Engineer: The target is subunit C of excinuclease ABC from Sphingomonadaceae, possibly just one domain of it, and the binder is a nanobody.

Target sequence: MKRAYLYIMTNKPFGTLYIGMTNTLPARIFQHKNGTGSDFCRKNGLDRLVYIEEYSSPHEAIRREKAMKAWKRRWKTDLIIKANPGWRDLWDDLNA

Starting nanobody: QVQLQESGGGLEQPGGSLRLSCATSGVTFIPLDTGWYRQAPGKQRELVATFNSGGAIDYADFVEGRFTISRDNAKNTVYLQMNGLRPEDTAVYYCHALALTPGHPFAIAYWGQGTQVTVSS

In silico complex, binder last:
Amino acid sequence: MKRAYLYIMTNKPFGTLYIGMTNTLPARIFQHKNGTGSDFCRKNGLDRLVYIEEYSSPHEAIRREKAMKAWKRRWKTDLIIKANPGWRDLWDDLNA
Amino acid sequence: QVQLQESGGGLEQPGGSLRLSCATSGVTFIPLDTGWYRQAPGKQRELVATFNSGGAIDYADFVEGRFTISRDNAKNTVYLQMNGLRPEDTAVYYCHALALTPGHPFAIAYWGQGTQVTVSS
């Protein structure tokens, strides 16, 4: 079964946001945390996973990623606050 | 489980109107994004209109002011008012919700069964 994930990385609550998608969520987040993911995450220290959406196909996740990148910042932060009001790093929840 | 039930589809003449409804039931539901997509025969499913989590509305360009999304939070229902219908609006229309459910650390996308809208040529 192939799952796809849209996720948001940040450096701190209300910090810089990076939106990505992947079908291998733990591996991709590990890359970001170790500086071998995106250059943007590495350069900006975006090592905190604060938001995740699960989809049943990569096409749906890609569509969502494109739409969300065009969103106002306030809409993105409002989404995170509703889902994760403490801006907790969700990395440990993935590996539980 | 979150359940989405669409209604209001049917056959209409060009220039006519339909109102689609999507009722949400079954769980503690924290809606993040809700809205409507459509899929015409032989085409990919495409966005029609959504509410985002902050209440802002996003319409696809092809809507051209003809459709209006609305919601009644007391009824947990989202509506799509479709006016000025054209034959190219013929499609199955799907309700979509992105929501948090208890026990999950992340949001999950839910889809309704779809409702057929047919506009005669």
């Amino acid at each position: 079964m192939k799952r796809a994930y849209l996720y948001i990385m940040t450096n701190k609550p209300f910090g810089t946001l990076y939106i990505g998608m992947t079908n291998t969520l733990p591996a991709r987040i590990f890359q970001h945390k170790n500086g071998t993911g995106s250059d943007f995450c590495r350069k900006n220290g975006l090592d905190r996973l604060v938001y995740i959406e699960e989809y049943s196909s990569p096409h749906e996740a890609i569509r969502r990623e494109k739409a969300m990148k065009a969103w106002k910042r306030r809409w993105k932060t409002d989404l995170i606050i509703k889902a994760n009001p403490g801006w907790r790093d969700l990395w440990d929840d993935l590996n539980a | 489980q979150v359940q989405l039930q669409e209604s209001g589809g049917g056959l209409e003449q060009p220039g006519g109107s339909l109102r689609l409804s999507c009722a949400t039931s079954g769980v503690t539901f924290i809606p993040l994004d809700t809205g409507w997509y459509r899929q015409a025969p032989g085409k990919q499913r495409e966005l029609v209109a959504t509410f985002n989590s902050g209440g802002a509305i996003d319409y696809a360009d092809f809507v051209e002011g003809r459709f209006t999304i609305s919601r009644d939070n007391a009824k947990n229902t989202v509506y799509l008012q479709m006016n000025g219908l054209r034959p190219e609006d013929t499609a199955v229309y799907y309700c979509h919700a992105l929501a948090l459910t208890p026990g999950h650390p992340f949001a999950i996308a839910y889809w309704g069964q779809g409702t057929q809208v047919t506009v005669s040529s």

Where is the site?

Analyst: It spans target strands that include I52 to Y55 and helices that include R64, W75, L79 and K82. The nanobody's CDR3 lies along the strands, while CDR1 and CDR2 meet the helices. Numbering is sequential along each chain, with no antibody scheme. Every structure and binding outcome here is computed, and nothing is measured.

Engineer: The first trial makes the CDR3 mutations L98->I and A107->L. What happens?

Analyst: This variant is expected to be a weaker binder than the start, so neither is kept. Originally, L98 rests on target E53, and A107 forms backbone hydrogen bonds with target I52 and E54. The variant cannot be placed reliably, so its contacts offer no way to separate the two mutations.

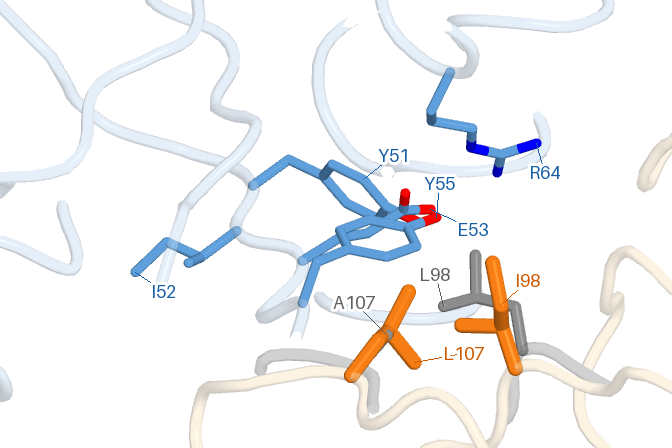
L98->I and A107->L near target Y51, I52, E53, Y55 and R64, with old side chains gray, new ones orange and target residues blue. These views use one predicted model apiece and draw its polar contacts as dashes; some don't hold up in repeat predictions, and the text doesn't count them.

Engineer: What about A109->S, also in CDR3?

Analyst: It is expected to be a stronger binder and becomes the best design so far. A109 sits against target Y55, whereas serine only grazes E54 and Y55. The gains appear elsewhere: binder P31 makes a backbone hydrogen bond to target K82, binder L32 reaches A83, and binder I108 meets E54. Serine may help indirectly, by changing how the loops settle.

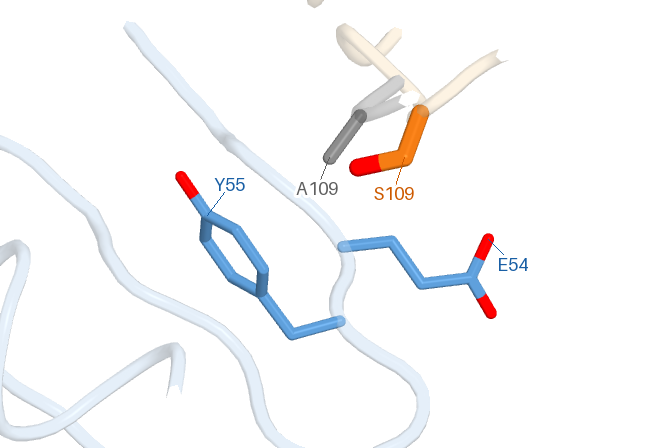
A109->S beside target E54 and Y55.

Engineer: And A56->P in CDR2?

Analyst: Predicted binding is about unchanged, so alanine stays. Proline keeps the contact with target W75 and adds W71. Nearby, binder S53 gains a hydrogen bond to target K82 but stops packing against L79, and these shifts may cancel.

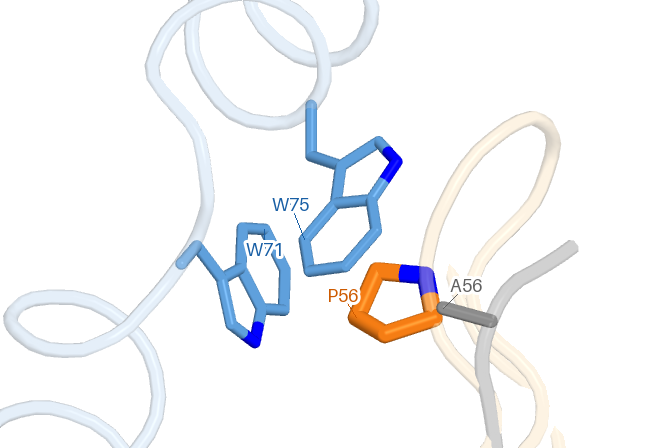
A56->P with target W71 and W75.

Engineer: How does D33->L in CDR1 fare with F106->Y in CDR3?

Analyst: The pair is expected to make a much weaker binder and is dropped. D33 forms a salt bridge with target R64, and F106 lies against target I52, E54 and L94. No dependable bound structure emerges for the variant. Leucine cannot supply the charge, and tyrosine brings a hydroxyl to a largely nonpolar patch, so either could be responsible.

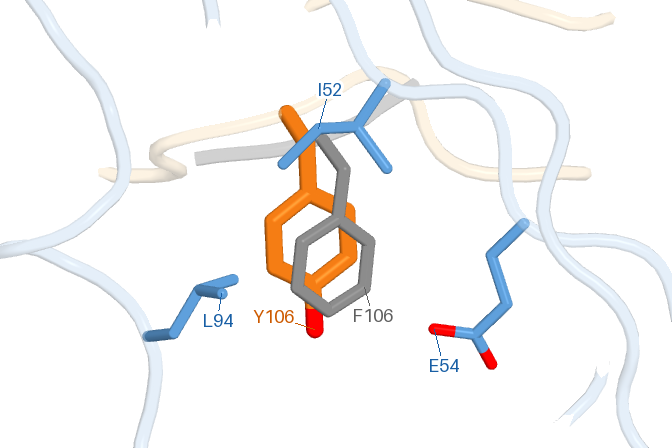
F106->Y near target I52, E54 and L94.

Engineer: Next are N52->L in CDR2 and A107->V.

Analyst: Together they give what is expected to be a stronger binder, and both carry forward. N52 touches target W71, while leucine covers both W71 and W75, a natural match for a nonpolar side chain. V107 keeps the backbone bonds to target I52 and E54 and the contact with E53, and adds Y51. Valine also suits an extended, strand-like backbone. The trial cannot divide the credit.

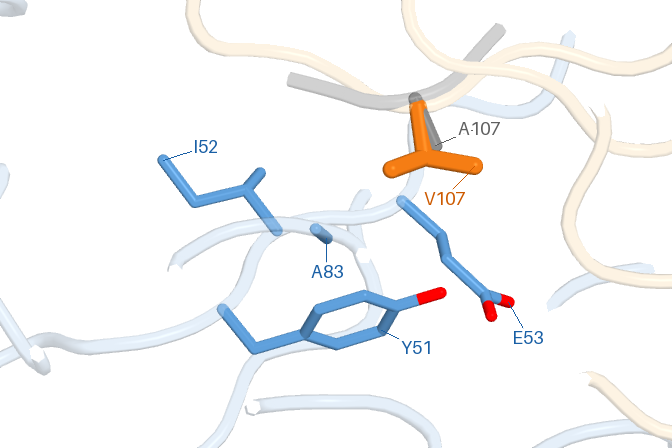
A107->V among target Y51, I52, E53 and A83.

Engineer: What do S53->P in CDR2 and P105->T in CDR3 do?

Analyst: The result is expected to be a stronger binder, and it becomes the best design so far. S53 hydrogen-bonds to the backbone of target L79 and touches L79 and K82. Proline gives up that bond and sits against D78 and L79. At 105, threonine keeps proline's contact with target D93, hydrogen-bonds to it and reaches L90. Binder I30, L32 and F106 also pick up target K82, Y51 and L25, respectively. A better overall fit may outweigh the lost bond.

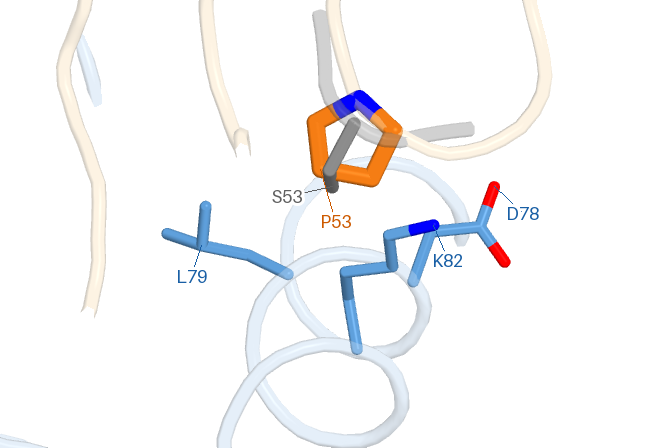
S53->P beside target D78, L79 and K82.

Engineer: Now L32->V in CDR1, with D58->S in CDR2?

Analyst: That is expected to be a weaker binder, and both are discarded. L32 nestles among target Y51, L79, K82 and A83, but the shorter valine retains only L79. D58 merely brushes target W71 and W75, and serine makes no lasting contact. Lost packing at 32 is the likelier cause, though it is not isolated.

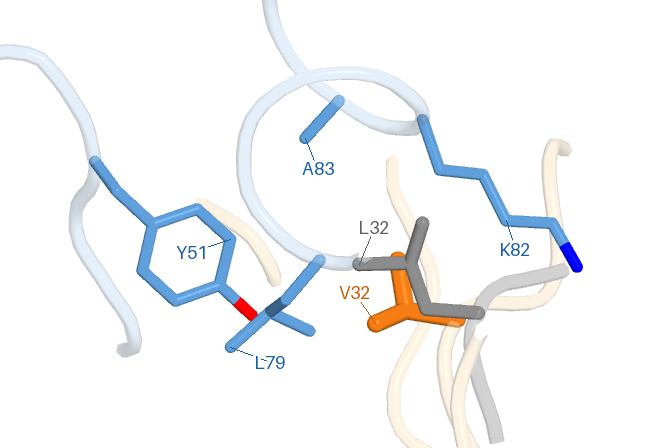
L32->V with target Y51, L79, K82 and A83.

Engineer: What comes of P31->I and D33->E in CDR1, plus A56->R?

Analyst: This design is expected to be a stronger binder, so all three join the best design so far. Position 31 only skims target K82 before and after, and E33 preserves the salt bridge to target R64. R56 still lies on target W75 and adds a salt bridge to D78, despite approaching the positive R74. Framework Q44 also hydrogen-bonds to target H59. The new charge pair is a plausible contributor, but the credit belongs to the group.

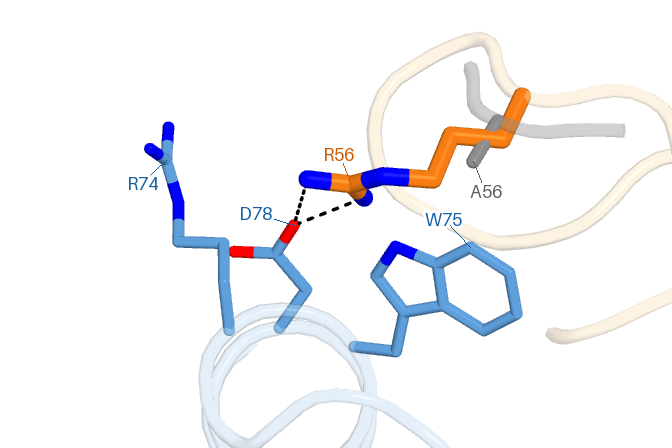
A56->R near target R74, W75 and D78.

Engineer: And L100->M with V107->R, both in CDR3?

Analyst: A much weaker binder is expected, so neither stays. L100 rests on target A83, and V107 fits against Y51 and E53 while pairing with the strand. The variant has no trustworthy predicted position on the target. A long, charged arginine may disrupt that snug fit, although methionine cannot be cleared.

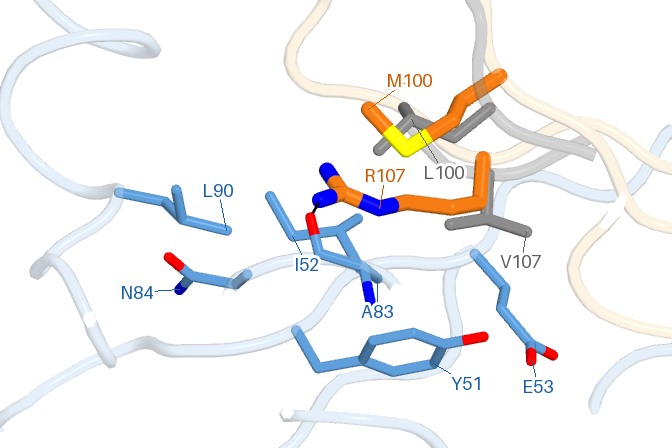
V107->R and L100->M near target Y51, I52, E53, A83, N84 and L90.

Engineer: What does F106->L do alone?

Analyst: It is expected to bind about equally well, and phenylalanine is retained. The ring touches target Y5, L25, I52, E54 and L94. Leucine loses L25 and L94, while binder T105 makes contact with target L90. An aromatic ring therefore seems unnecessary here.

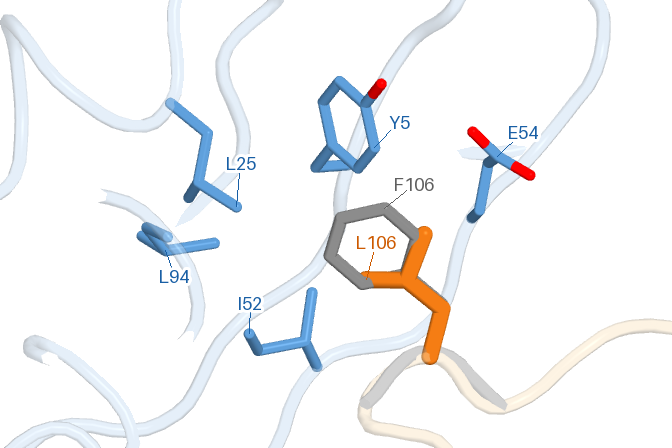
F106->L among target Y5, L25, I52, E54 and L94.

Engineer: How about L32->I with F106->I?

Analyst: Expected binding is essentially the same, and the best design so far stands. I32 keeps target K82 and A83 but loses Y51 and L79, and I106 keeps only I52 and E54. Binder P53 and T105 gain target K82 and L90, respectively, perhaps compensating. Both positions appear to tolerate a medium-sized nonpolar substitute.

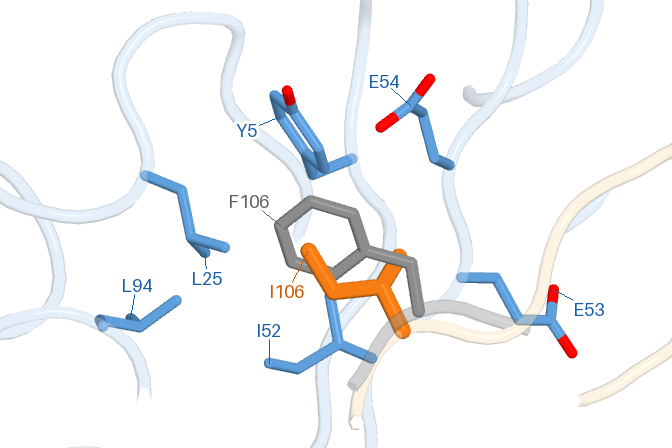
F106->I with target Y5, L25, I52, E53, E54 and L94.

Engineer: Then L32->Q and V107->P?

Analyst: This variant is expected to be a far weaker binder and is set aside. Glutamine hydrogen-bonds to target Y51 and the L79 backbone but loses leucine's packing on K82 and A83. Proline, which has no backbone NH, keeps the bond to target E54 but loses the one to I52, along with valine's side-chain contacts. Binder L52 and P53 also lose target W75 and D78. The new hydrogen bonds apparently cannot repay these losses.

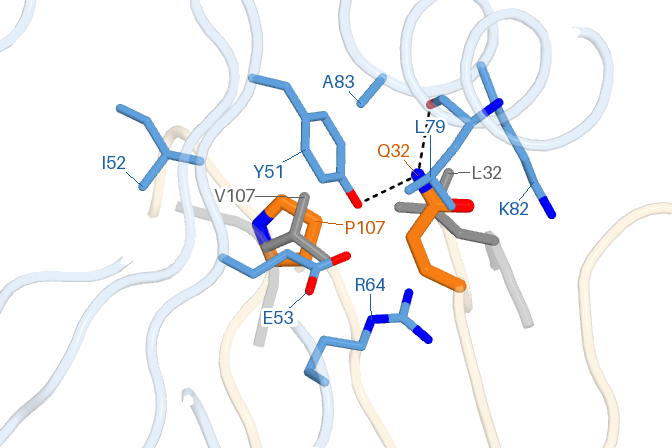
L32->Q and V107->P near target Y51, I52, E53, R64, L79, K82 and A83.

Engineer: What about G55->D in CDR2, with T101->L and I108->R in CDR3?

Analyst: No real change in binding is predicted, and none is adopted. Binder positions 55 and 101 have no persistent target contact in either form. I108 hardly meets target E54, whereas arginine lies against it and forms a salt bridge. However, binder L52 loses target W71 and W75, which may offset the gain.

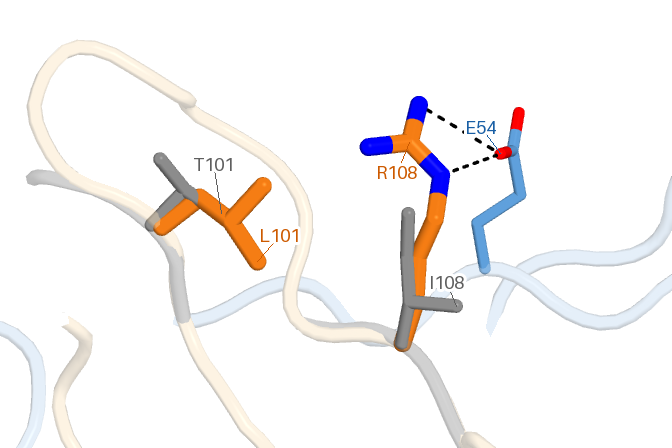
I108->R and T101->L, with target E54.

Engineer: How do T105->I and V107->Y fare?

Analyst: They are expected to give a much weaker binder, so both are rejected. I105 keeps threonine's contact with target D93 and adds L94. Y107 retains the backbone bonds and target Y51, trading E53 for A83. Meanwhile, binder Q44, L52 and P53 lose target H59, W75 and D78, respectively. The bulky tyrosine may shift the whole nanobody, though isoleucine could contribute.

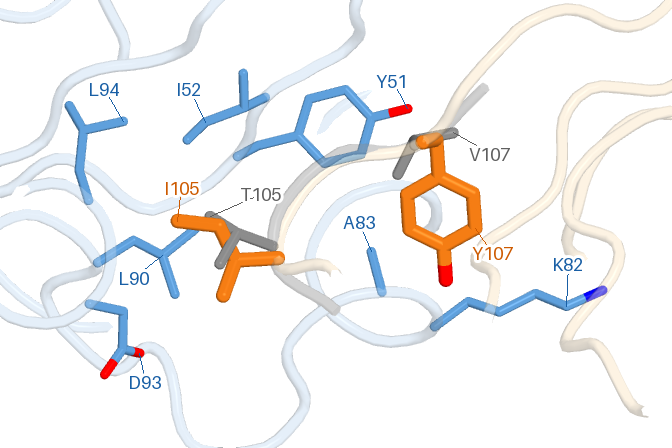
V107->Y and T105->I near target Y51, I52, K82, A83, L90, D93 and L94.

Engineer: And L100->Q with S109->R?

Analyst: The variant is expected to bind about as well as the best design so far, which stays. Glutamine rests on target A83 just as leucine does. S109 only grazes target Y55, while arginine hydrogen-bonds to it but comes close to target R64. Repulsion between the arginines may cancel the benefit.

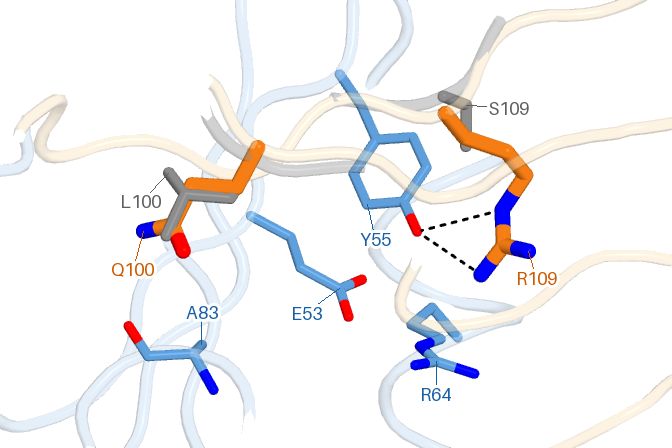
S109->R and L100->Q with target E53, Y55, R64 and A83.

Engineer: What happens with L98->V alone?

Analyst: It is expected to be a far weaker binder, so leucine remains. L98 packs against target E53, but valine makes only glancing contact with Y51, E53 and R64. Farther away, binder R56 loses its salt bridge to target D78, and binder I30 loses K82. Leucine's shape probably helps seat the interface. Valine and the earlier isoleucine both branch next to the backbone, which may fit poorly here.

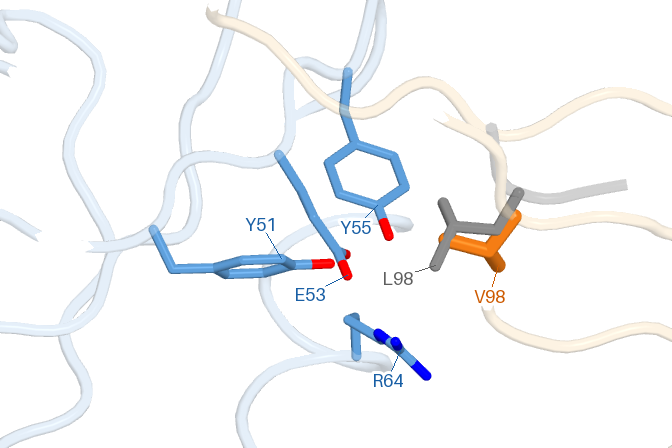
L98->V near target Y51, E53, Y55 and R64.

Engineer: What of I31->W and L32->W?

Analyst: Here a much weaker binder is expected, and neither is kept. Position 31 still only skims target K82. W32 keeps target L79, K82 and A83 but loses Y51, and binder L52 and P53 lose target W75 and D78. The added bulk may pry CDR2 away from the helix, though the two tryptophans cannot be judged separately.

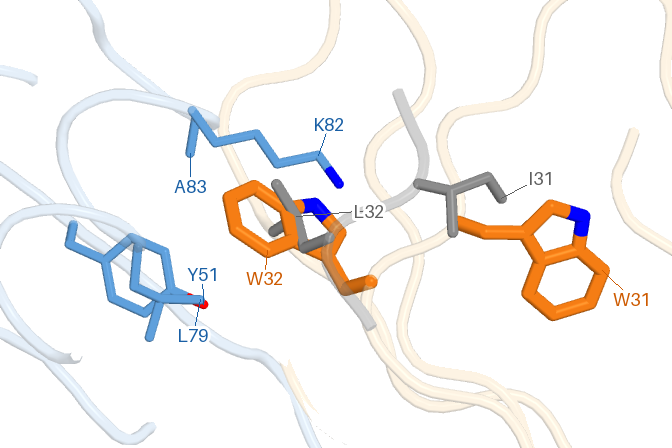
L32->W and I31->W beside target Y51, L79, K82 and A83.

Engineer: And P53->N, F106->N and V107->T together?

Analyst: That combination is expected to be a far weaker binder and is not carried forward. P53 sits on target D78 and L79, F106 covers the patch around target L25 and I52, and V107 meets target Y51 and E53. The prediction settles on no reliable arrangement for the variant. Making all three polar plausibly sacrifices nonpolar packing, but no single mutation can be blamed.

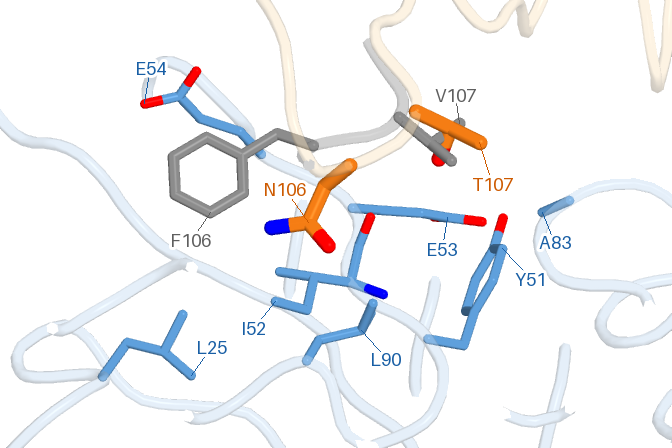
V107->T and F106->N, with the variant laid onto the earlier design's pose, near target L25, Y51, I52, E53, E54, A83 and L90.

Engineer: Which design is best overall?

Analyst: The one carrying P31->I, D33->E, N52->L, S53->P, A56->R, P105->T, A107->V and A109->S. It is expected to be a much stronger binder than the start, and its interface is predicted with confidence.

Final nanobody: QVQLQESGGGLEQPGGSLRLSCATSGVTFIILETGWYRQAPGKQRELVATFLPGGRIDYADFVEGRFTISRDNAKNTVYLQMNGLRPEDTAVYYCHALALTPGHTFVISYWGQGTQVTVSS

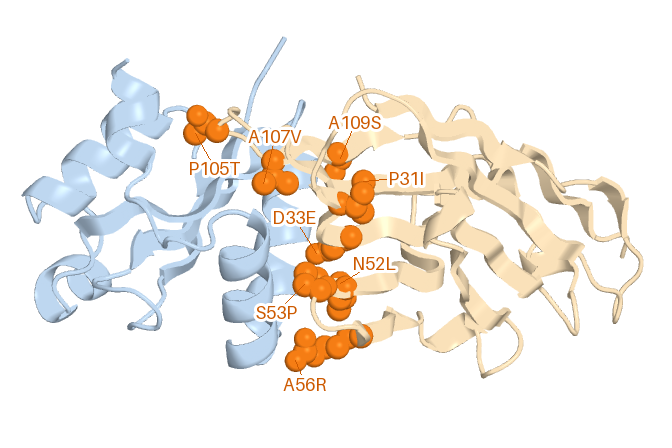
The whole final complex, with the target pale blue, the binder pale orange and side chains that differ from the start as orange spheres.

Engineer: So what does this target want from a binder?

Analyst: The predictions favor a CDR3 that pairs its backbone with target I52 and E54, using a compact residue such as valine at binder position 107. They favor leucine at 98 against target E53, and a nonpolar side chain at 106, where phenylalanine, leucine and isoleucine all serve.

On the helices, they favor leucine or isoleucine at binder 32 near target K82 and A83, and an acidic residue at 33 facing target R64. The preferred combinations also include leucine at 52 on target W71 and W75, proline at 53 on L79, arginine at 56 reaching D78, and threonine at 105 beside D93. Serine at 109 helps despite little direct contact.

The clearest thing to avoid is valine at 98. With less certainty, because these mutations come in combinations, the predictions disfavor large residues or proline at 107, polar groups at 106, losing the charge at 33, and a smaller, polar or very bulky residue at 32. An extra hydrogen bond or salt bridge brings no predicted gain in several variants that lose packing elsewhere.